# Fitting an antibody to a DUF4829 domain protein, one swap at a time

The surface covered here is a mixed one: a helix studded with positive and polar side chains, a loop with greasy residues, and the edge of a neighboring sheet. It belongs to a DUF4829 domain-containing protein from Psychroflexus, and the binder is an antibody Fv, with one heavy (VH) and one light (VL) variable domain.

Target sequence: MKLIKLLSVIVIFTVIPSNAQNTAEQTVNAFFEALNAKDVAKIEKLCLDNLVLNSLSVTSESSKLNQQNLKGFLHSLKQMPETLKIKEVITKTKSRDDNYIEHFWLEYEFYVNDKLSHKGVNSITLLKGANGWKISAITDTRISEK

Starting design: VH: EVQLVQSGPELKKPGASVKVSCKASGYTFTKSPINWVRQAPGQGLEWMGWIDTEIGEPTYADDFKGRFVFSLDTSVSTAYLQISSLKAEDTAVYYCERAGASYNWGQGTLVTVSS VL: DIQVTQSPSSLSASVGDRVTITCITSTDVGYLLNWYQQKPGKVPKLLISGADKLQPGVPSRFSGSGSGTDFTLTISSLQPEDVATYYCLQFPFDEQTFGQGTKVEIK

Predicted starting complex, target first:
């Protein structure tokens, strides 16, 4: 995870061919980059077709579950105003794997037009298949400050 | 420069069908979904649903599942709303709207259903 | 279904008055709420996107605020040309809901 300093060495620059598969961590990073850019086509390629998204919104008085499938999530992104800036910032990362399943526990802050909208956790499961790592499930919490 | 031009007003009897067109220009039609919005006389705006103009897949609000059908002809950059088995309460102005950037609106199509 | 409660349904105010319109959503939509103006006989026009972002060409007397479930449109000094019906629209990922509208009139 801290290999960025080694990449500053100019002498060896290996361009990975297009046939190289991403790691699970690279897949998750690409997902959030695509989300922040509202890049629907990229998100679709990073996810399993049957992805389920569960989002639990928590206030001091209640909690509310919202469920979406991948299609619904992608369509919602197409509806957002192009001028509406969104950015999810990951603040802490934990992961586990057995070489076939990798799970990420990500603490995050979500910004809309550079204002903090909510905080929470993303629980993300990826599966390694023939075509590399794909996101199979996302469960998040959305904790809003009043 | 971006325009959504809708078909003209319609006068129909109960039980008939109507097809409203929405022709887009000034942008790449398949890159922006089309929303459909209803406004009954003297009433507020109702979101009816939308159609993905890239793949042609519609999504309907719960109250509009059934007699309302969204479709496309991408060769002429046109979205369609078809309403079957018209009822008096279908009397309204129907708007198309380009989703995303500036939310360009069509001028509206008045559909009047009376016996 | 996500419900949006807009209030008041109508109001009458004098030129120069501060006008406040509210929308309350049944679920937390973050900042995903737009405000529209529809003048009599005209098509709707986007005033404010993302709860508080004023659209180009919209007078600075209009402002939006709020997040989560509680949202407010404010006209700081009502003008005769502001006679219109105002709508909020919440747009979570796969469904959108208009408020019922607020008709604003001059006394």

Residues are numbered sequentially along each chain, not by an antibody scheme. VH sits mainly over the target's helix, around K71, H75, K78 and Q79, and reaches the loop at P81 and E82. Its acidic residues D52, E54 and E57 face the target's lysines, while its Y103 touches Q79 and P81. VL covers the rest of the loop and the strands. Its F91 lies against the target's M80, P81 and L84, its Y31 against V112, K115 and S117, and its D52 pairs with K115.

The structures and the binding outcomes below are all computed estimates; none has been measured. Each mutant is compared with the current lead, which changes only when a mutant is predicted to beat it.

## VH Y103F + VL S49Y

Y103F + S49Y is predicted to weaken binding to the target, so the starting design stays the current lead. In the lead, VH Y103 hydrogen-bonds to the backbone of target Q79 and rests against P81, while VL S49 only grazes T83. The mutant has no reliable predicted pose, so its new contacts can't be read. Phenylalanine lacks the hydroxyl needed for tyrosine's hydrogen bond, which may contribute, but the two swaps can't be separated.

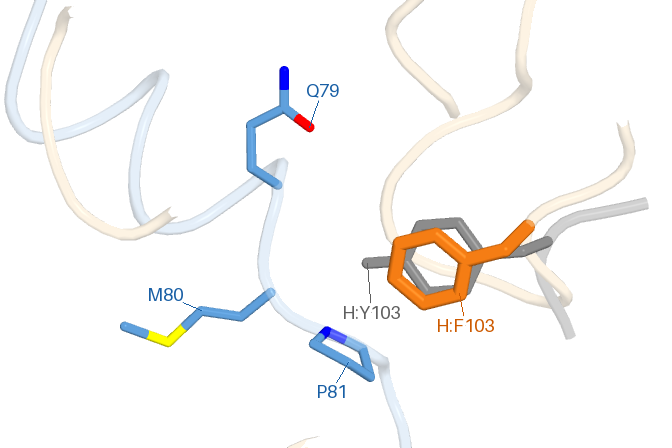
VH Y103F near target residues Q79, M80 and P81, with the old side chain in gray, the new one in orange and the target's residues in blue. In every panel, a dashed line is a polar contact in that particular model; only those that persist from model to model count as bonds in the text.

## VH P33L

P33L leaves the binder a stronger binder, by prediction, and becomes the current lead. VH P33 touches only target K78, whereas L33 lies across H75, K78 and Q79. Elsewhere, VH I55 gains contact with K71 and VL K53 with N113. There is a price: VH D52 and E54 lose their salt bridges with K78, and VH E57 no longer touches H75. The likeliest reading is that leucine's larger nonpolar side chain covers enough extra helix to outweigh those losses.

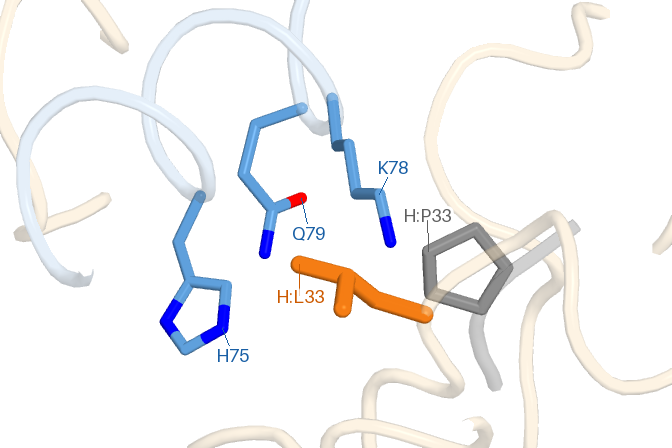
VH P33L beside target residues H75, K78 and Q79.

## VL S49A

The S49A mutant's predicted affinity for the target is maintained, at about the level of the current lead, which stays in place. VL S49 brushes T83, L84 and N113 on the target; A49 settles against P81 instead. VL Y31 loses its contact with L116. Alanine is small like serine but has no hydroxyl, so that hydroxyl probably contributes little here.

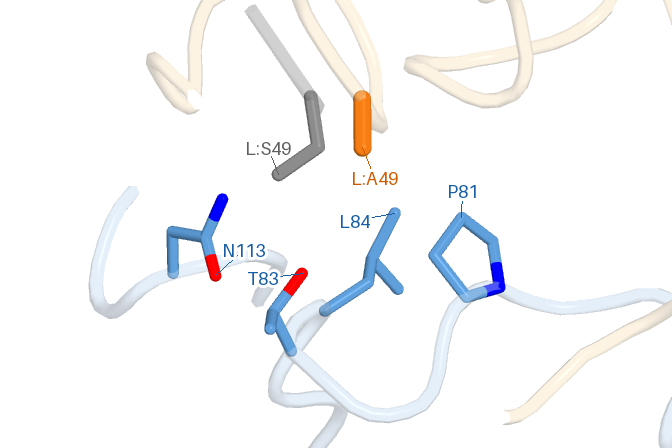
VL S49A with target residues P81, T83, L84 and N113.

## VH G100I

G100I is predicted to weaken binding to the target severely, and the lead is unchanged. VH G100 sits at the loop end of the helix, where its backbone hydrogen-bonds to the backbone of target E82. With isoleucine there, the model finds no dependable arrangement of the complex. This is a lone swap, so the drop belongs to it; a bulky side chain probably doesn't fit where glycine has none.

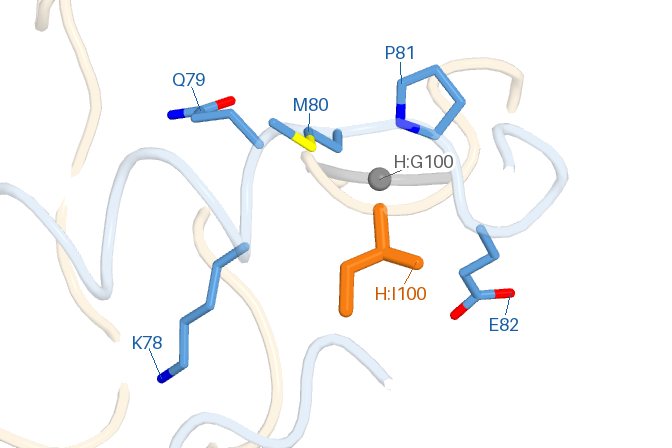
VH G100I laid onto the earlier design's pose, with target residues K78, Q79, M80, P81 and E82.

## VH L33V + VL G30S

L33V + G30S leaves the binder a weaker binder in the prediction, and the lead stands. VH V33 still touches target K78 and Q79 but gives up H75. VL S30 gains a hydrogen bond to S117, which G30 merely skims. VH D52 and E54 also regain their salt bridges with K78, while VL Y31 loses L116. Valine's smaller side chain may explain the decline, since the added polar contacts don't rescue the pair, though neither swap is tested alone.

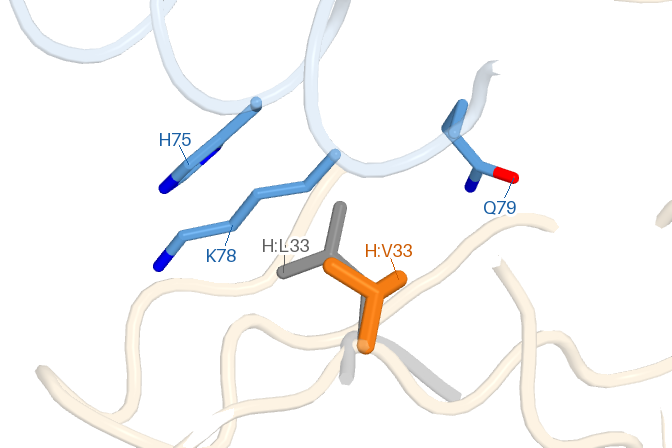
VH L33V beside target residues H75, K78 and Q79.

## VH L33H + VH R98Y + VL S49G

The L33H + R98Y + S49G mutant's affinity for the target is predicted to decrease greatly, so the lead is kept. In that lead, VH L33 covers target H75, K78 and Q79, VH R98 forms a salt bridge with E82, and VL S49 brushes T83, L84 and N113. No trustworthy pose emerges for the mutant. Tyrosine can't replace arginine's positive charge opposite E82, a plausible part of the problem, but the blame can't be divided among three swaps.

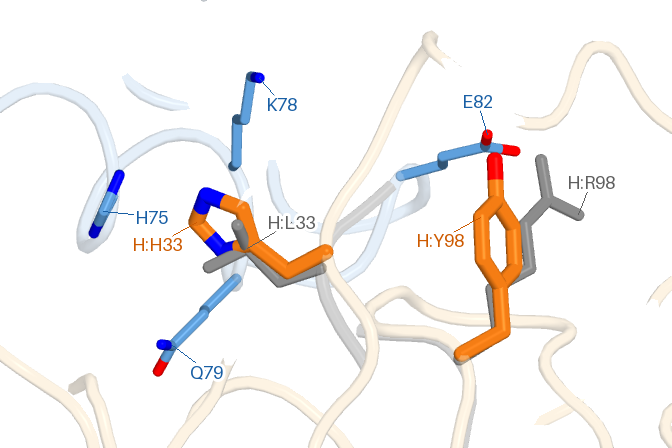
VH L33H and R98Y with target residues H75, K78, Q79 and E82.

## VH L33M + VL D28L + VL G50W

L33M + D28L + G50W is predicted to weaken binding to the target by a large margin, and the lead remains. Before the change, VH L33 lies on the helix at H75, K78 and Q79, VL D28 hydrogen-bonds to S144, and VL G50 lightly touches L84, V112 and N113. The mutant's placement is too uncertain to show what replaces these contacts. Leucine has no polar group to restore the hydrogen bond at S144, which may hurt, yet methionine or the much larger tryptophan could matter as much.

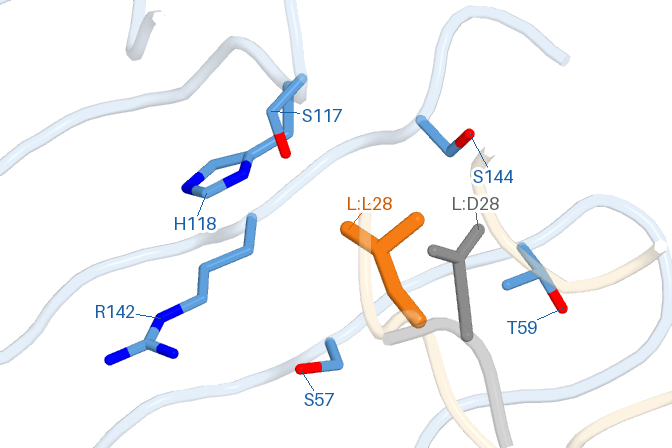
VL D28L with target residues S57, T59, S117, H118, R142 and S144.

## VH G100A + VL F93K

G100A + F93K leaves the binder a weaker binder, according to the model, and is not carried forward. VH A100 keeps the backbone hydrogen bond with target E82. VL F93 lies against N66 and R142, while K93 touches only N66. VH D52 regains a salt bridge with K78, and VH I55 loses K71. One plausible cause is placing lysine's positive charge near the like-charged R142, but alanine's share is unknown.

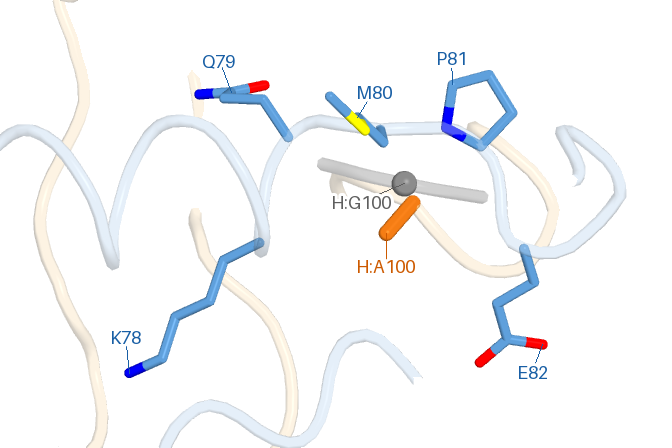
VH G100A with target residues K78, Q79, M80, P81 and E82.

## VH S32Y + VH E57D + VL Q96L

The S32Y + E57D + Q96L mutant's affinity for the target is predicted to increase greatly, making it the current lead. VH S32 has no lasting contact with the target, but Y32 hydrogen-bonds to E82 and lies against it. VH D57 keeps the salt bridge to K71 that E57 makes. VL Q96 trades its hydrogen bond to Q79 for leucine's nonpolar packing on the same residue.

Other contacts shift too. VH D52 regains its salt bridge with K78, and VL F93 adds S55 and Q68, while VH I55 loses K71, VL Y31 loses L116 and VL K53 loses N113. Tyrosine's new contact with E82 is the clearest gain and may account for some of the improvement, but the three swaps are never separated.

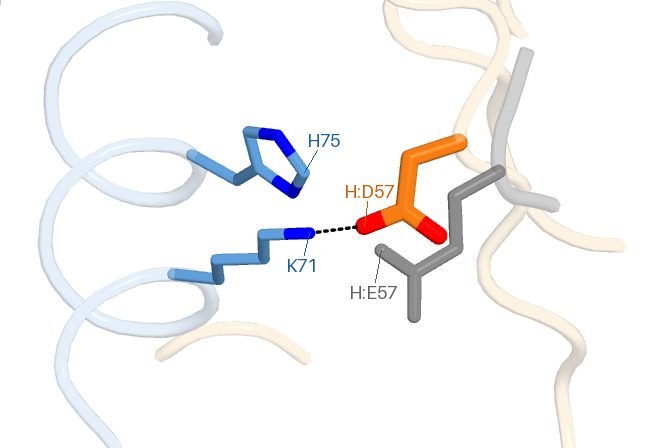
VH E57D beside target residues K71 and H75.

## VH Y103W + VL Y31Q

Y103W + Y31Q is predicted to weaken binding to the target, leaving the lead as it was. VH W103 loses both the hydrogen bond to the backbone of Q79 and the contact with P81. VL Q31 still touches V112, K115 and S117, and its backbone adds a hydrogen bond to S117. There are further gains: VH R98 pairs with E82, VL K53 touches N113, and VL S67 hydrogen-bonds to the backbone of E145. VH D52 loses its salt bridge with K78. Glutamine lacks tyrosine's aromatic ring and may pack less well on the same residues, though tryptophan's effect can't be ruled out.

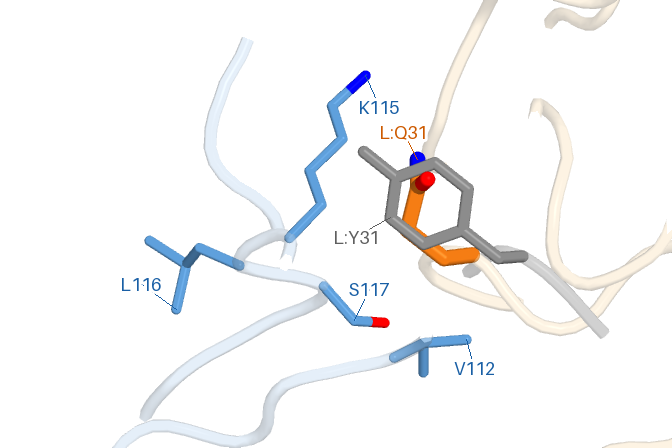
VL Y31Q with target residues V112, K115, L116 and S117.

## VH G100Y + VL K53L

G100Y + K53L leaves the binder a far weaker binder, by prediction, so the lead holds. VH Y100 keeps the backbone hydrogen bond with target E82 and adds contacts with K38 and E82. VL L53 packs against T83 and N113 but loses lysine's hydrogen bond to the backbone of T83. VL L32 gains L84, and VL S49 and Q55 each gain a hydrogen bond to T83.

Against this, VH Y32 loses its hold on E82 altogether, and VH W50 loses its hydrogen bond to H75. The large ring at position 100 may crowd Y32 away from E82, but the leucine swap clouds the picture.

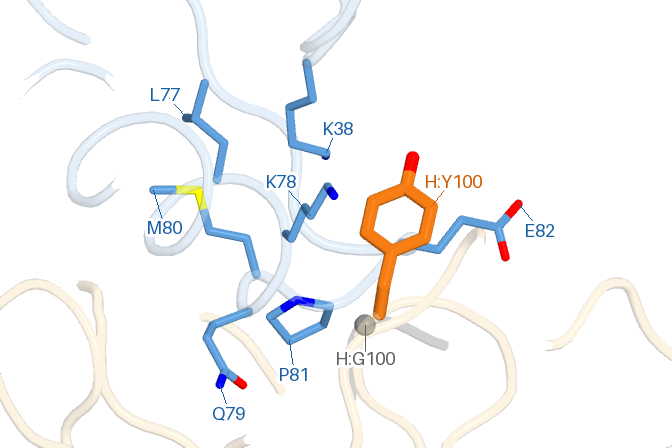
VH G100Y with target residues K38, L77, K78, Q79, M80, P81 and E82.

## VH K31Q + VH G100I + VL G30L

The K31Q + G100I + G30L mutant's affinity for the target is predicted to fall steeply, and the lead does not change. VH K31 skims target K78 and E82, VL G30 skims S117, and VH G100 again supplies the backbone hydrogen bond to E82. The mutant yields no pose firm enough to interpret. Isoleucine's bulk at position 100 is a reasonable suspect, given the result of that swap alone in an earlier lead, but the other two may add to the harm.

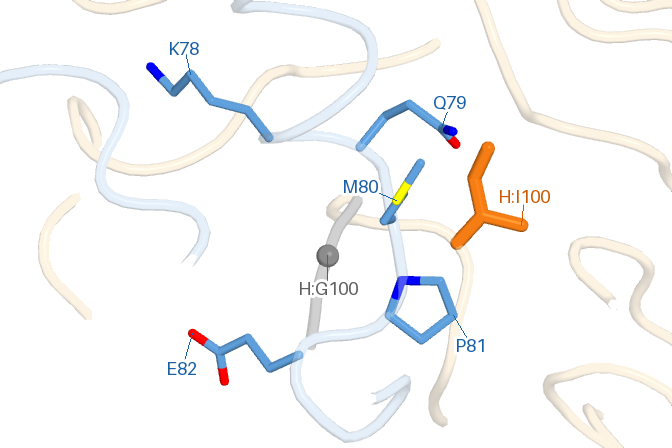
VH G100I laid onto the earlier design's pose, with target residues K78, Q79, M80, P81 and E82.

## VH L33T + VL L32Y

L33T + L32Y is predicted to weaken binding to the target heavily, and the lead stays. VH T33 only grazes K78 and Q79, where L33 packs firmly on them and on H75. VL L32 lightly touches M80, L84 and V112; Y32 makes fuller contact with M80 and L84. VL S49 gains a hydrogen bond to T83 and VL K53 packs on T83, but VL F93 loses S55 and N66, and VL D94 loses G72. Threonine is smaller and more polar than leucine, which probably costs contact on the helix, though tyrosine's part is unresolved.

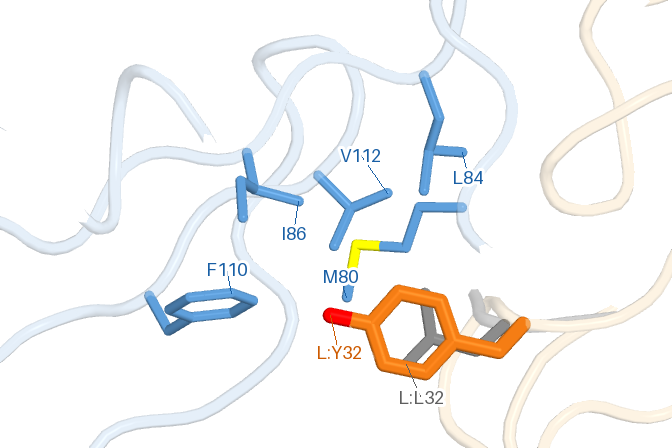
VL L32Y with target residues M80, L84, I86, F110 and V112.

## VH L33Q + VH G100Q

L33Q + G100Q leaves the binder a much weaker binder in the model's estimate, so it is set aside. VH Q33 keeps only K78 of leucine's three target contacts. VH Q100 holds the backbone hydrogen bond with E82 and also packs on K78 and Q79. VH W50 gains K78, but VH D52 loses its hydrogen bond and packing at H75, and VH A99 loses Q79. Glutamine's polar side chain is probably a poorer cover for the helix than leucine's, although either swap could be responsible.

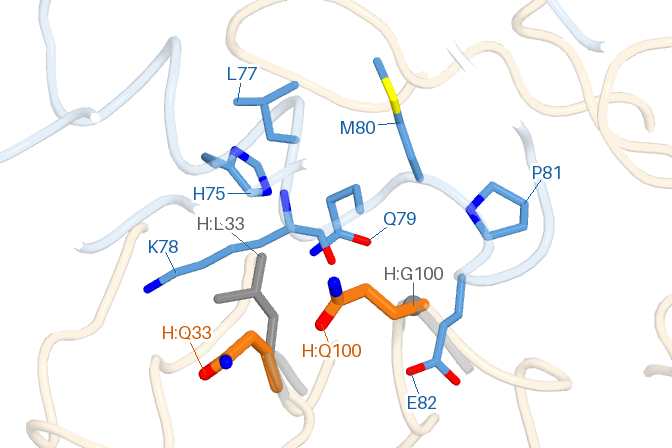
VH G100Q and L33Q with target residues H75, L77, K78, Q79, M80, P81 and E82.

## VH A101P

The A101P mutant's affinity for the target is predicted to decrease sharply, and the lead is retained. VH A101 brushes E82, and P101 actually packs on it more closely. The neighboring VH G100, however, loses its backbone hydrogen bond with E82. Proline's rigid ring restricts the backbone, which probably disturbs that bond.

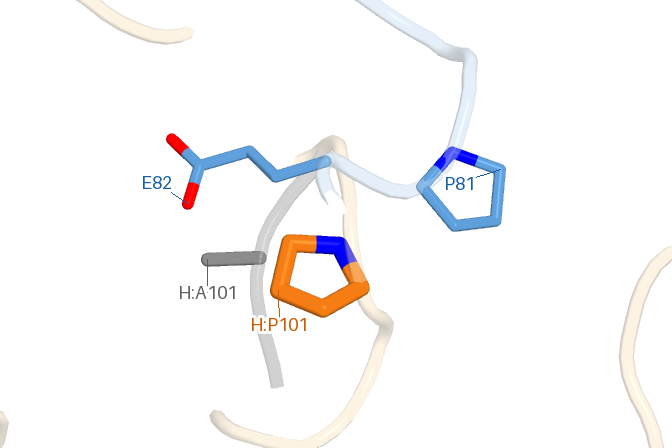
VH A101P with target residues P81 and E82.

## VL F93W

F93W is predicted to weaken binding to the target, and the lead is unchanged. VL F93 touches S55, N66, Q68 and R142, whereas W93 keeps only N66 and R142. Tryptophan is aromatic too, but its larger ring system may not fit this spot as well. With no other swap present, the loss can be assigned to this one.

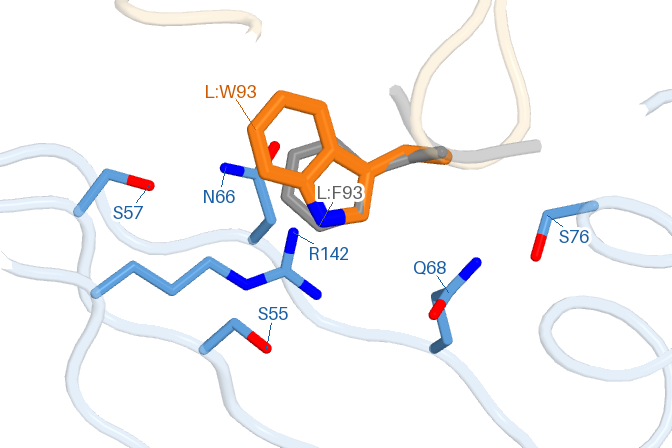
VL F93W with target residues S55, S57, N66, Q68, S76 and R142.

## VH Y103M + VL L32F

Y103M + L32F leaves the binder a stronger binder, by prediction, and becomes the current lead. VH M103 has no stable target contact, so tyrosine's hydrogen bond to the backbone of Q79 and its packing on P81 are gone. VL F32 packs on M80, L84, I86, F110 and V112, where L32 only skims three of them.

VL K53 also gains N113, VL Q55 a hydrogen bond to T83, and the backbone of VL F93 a hydrogen bond to S76. VH Y32 keeps its hydrogen bond to E82 but loses its packing there, VH W50 loses Q79, and VH D52 loses its salt bridge with K78. Phenylalanine's broad nonpolar ring suits this greasy patch and may drive the gain, but methionine's contribution isn't isolated.

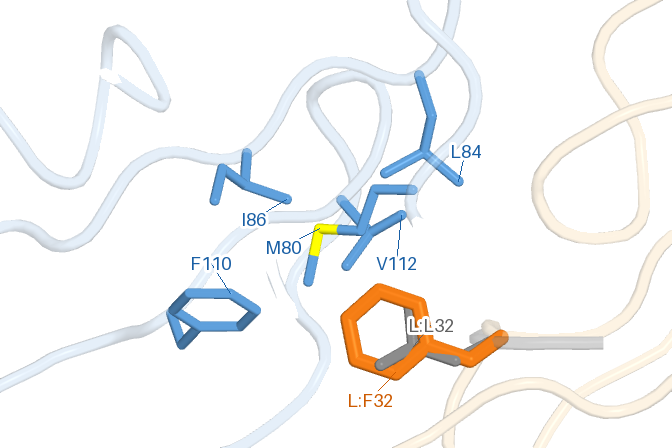
VL L32F with target residues M80, L84, I86, F110 and V112.

## The final design

This last lead is the best design overall, predicted to bind far more strongly than the start. It carries S32Y, P33L, E57D and Y103M in VH, and L32F and Q96L in VL.

Final design: VH: EVQLVQSGPELKKPGASVKVSCKASGYTFTKYLINWVRQAPGQGLEWMGWIDTEIGDPTYADDFKGRFVFSLDTSVSTAYLQISSLKAEDTAVYYCERAGASMNWGQGTLVTVSS VL: DIQVTQSPSSLSASVGDRVTITCITSTDVGYFLNWYQQKPGKVPKLLISGADKLQPGVPSRFSGSGSGTDFTLTISSLQPEDVATYYCLQFPFDELTFGQGTKVEIK

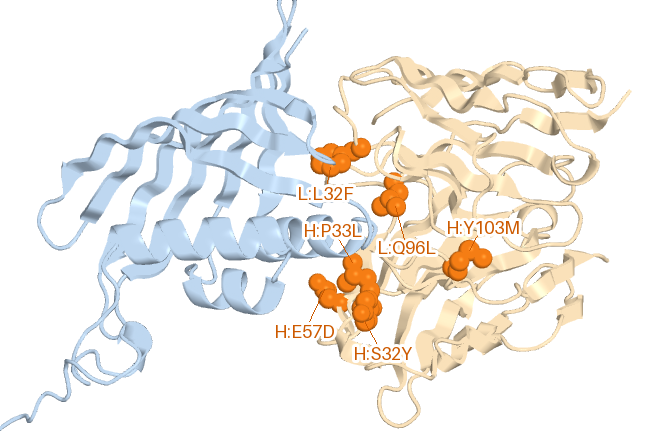
The whole final complex, with the target in pale blue, the binder in pale orange and the side chains that differ from the start as orange spheres.

## What this target wants from a binder

Over the helix, the predictions favor a medium-sized nonpolar side chain at VH 33. Leucine beats proline on its own, while valine, threonine, glutamine, histidine and methionine all appear in weaker mutants, always with other swaps. Around it, VH N35 reaches Q79, VH W50 and D52 meet H75, and an acid at VH 57 pairs with K71. Either glutamate or aspartate can make that salt bridge.

Near E82, the safest choice is to keep glycine at VH 100 and avoid proline at VH 101. Isoleucine at 100 and proline at 101 are each harmful alone. Alanine, tyrosine and glutamine at 100 keep the backbone hydrogen bond yet sit in weaker mutants, so that bond alone is not enough. Tyrosine at VH 32 looks useful for reaching E82, though its benefit is not isolated. VH 103 is less clear: phenylalanine and tryptophan come with losses and methionine with a gain, all in combinations.

On the VL side, the greasy patch formed by M80, L84, I86, F110 and V112 appears to favor phenylalanine at VL 32, with VL F91 covering M80, P81 and L84 nearby. Tyrosine at VL 31 and aspartate at VL 52 suit the area around K115. At VL 93, phenylalanine is preferred to tryptophan, and lysine looks risky beside R142. VL 49 tolerates alanine, while VL K53 and Q55 offer polar contacts to T83.

Overall, the predictions favor nonpolar cover on the helix and greasy patch, acids facing the lysines, and little bulk where the VH backbone meets E82.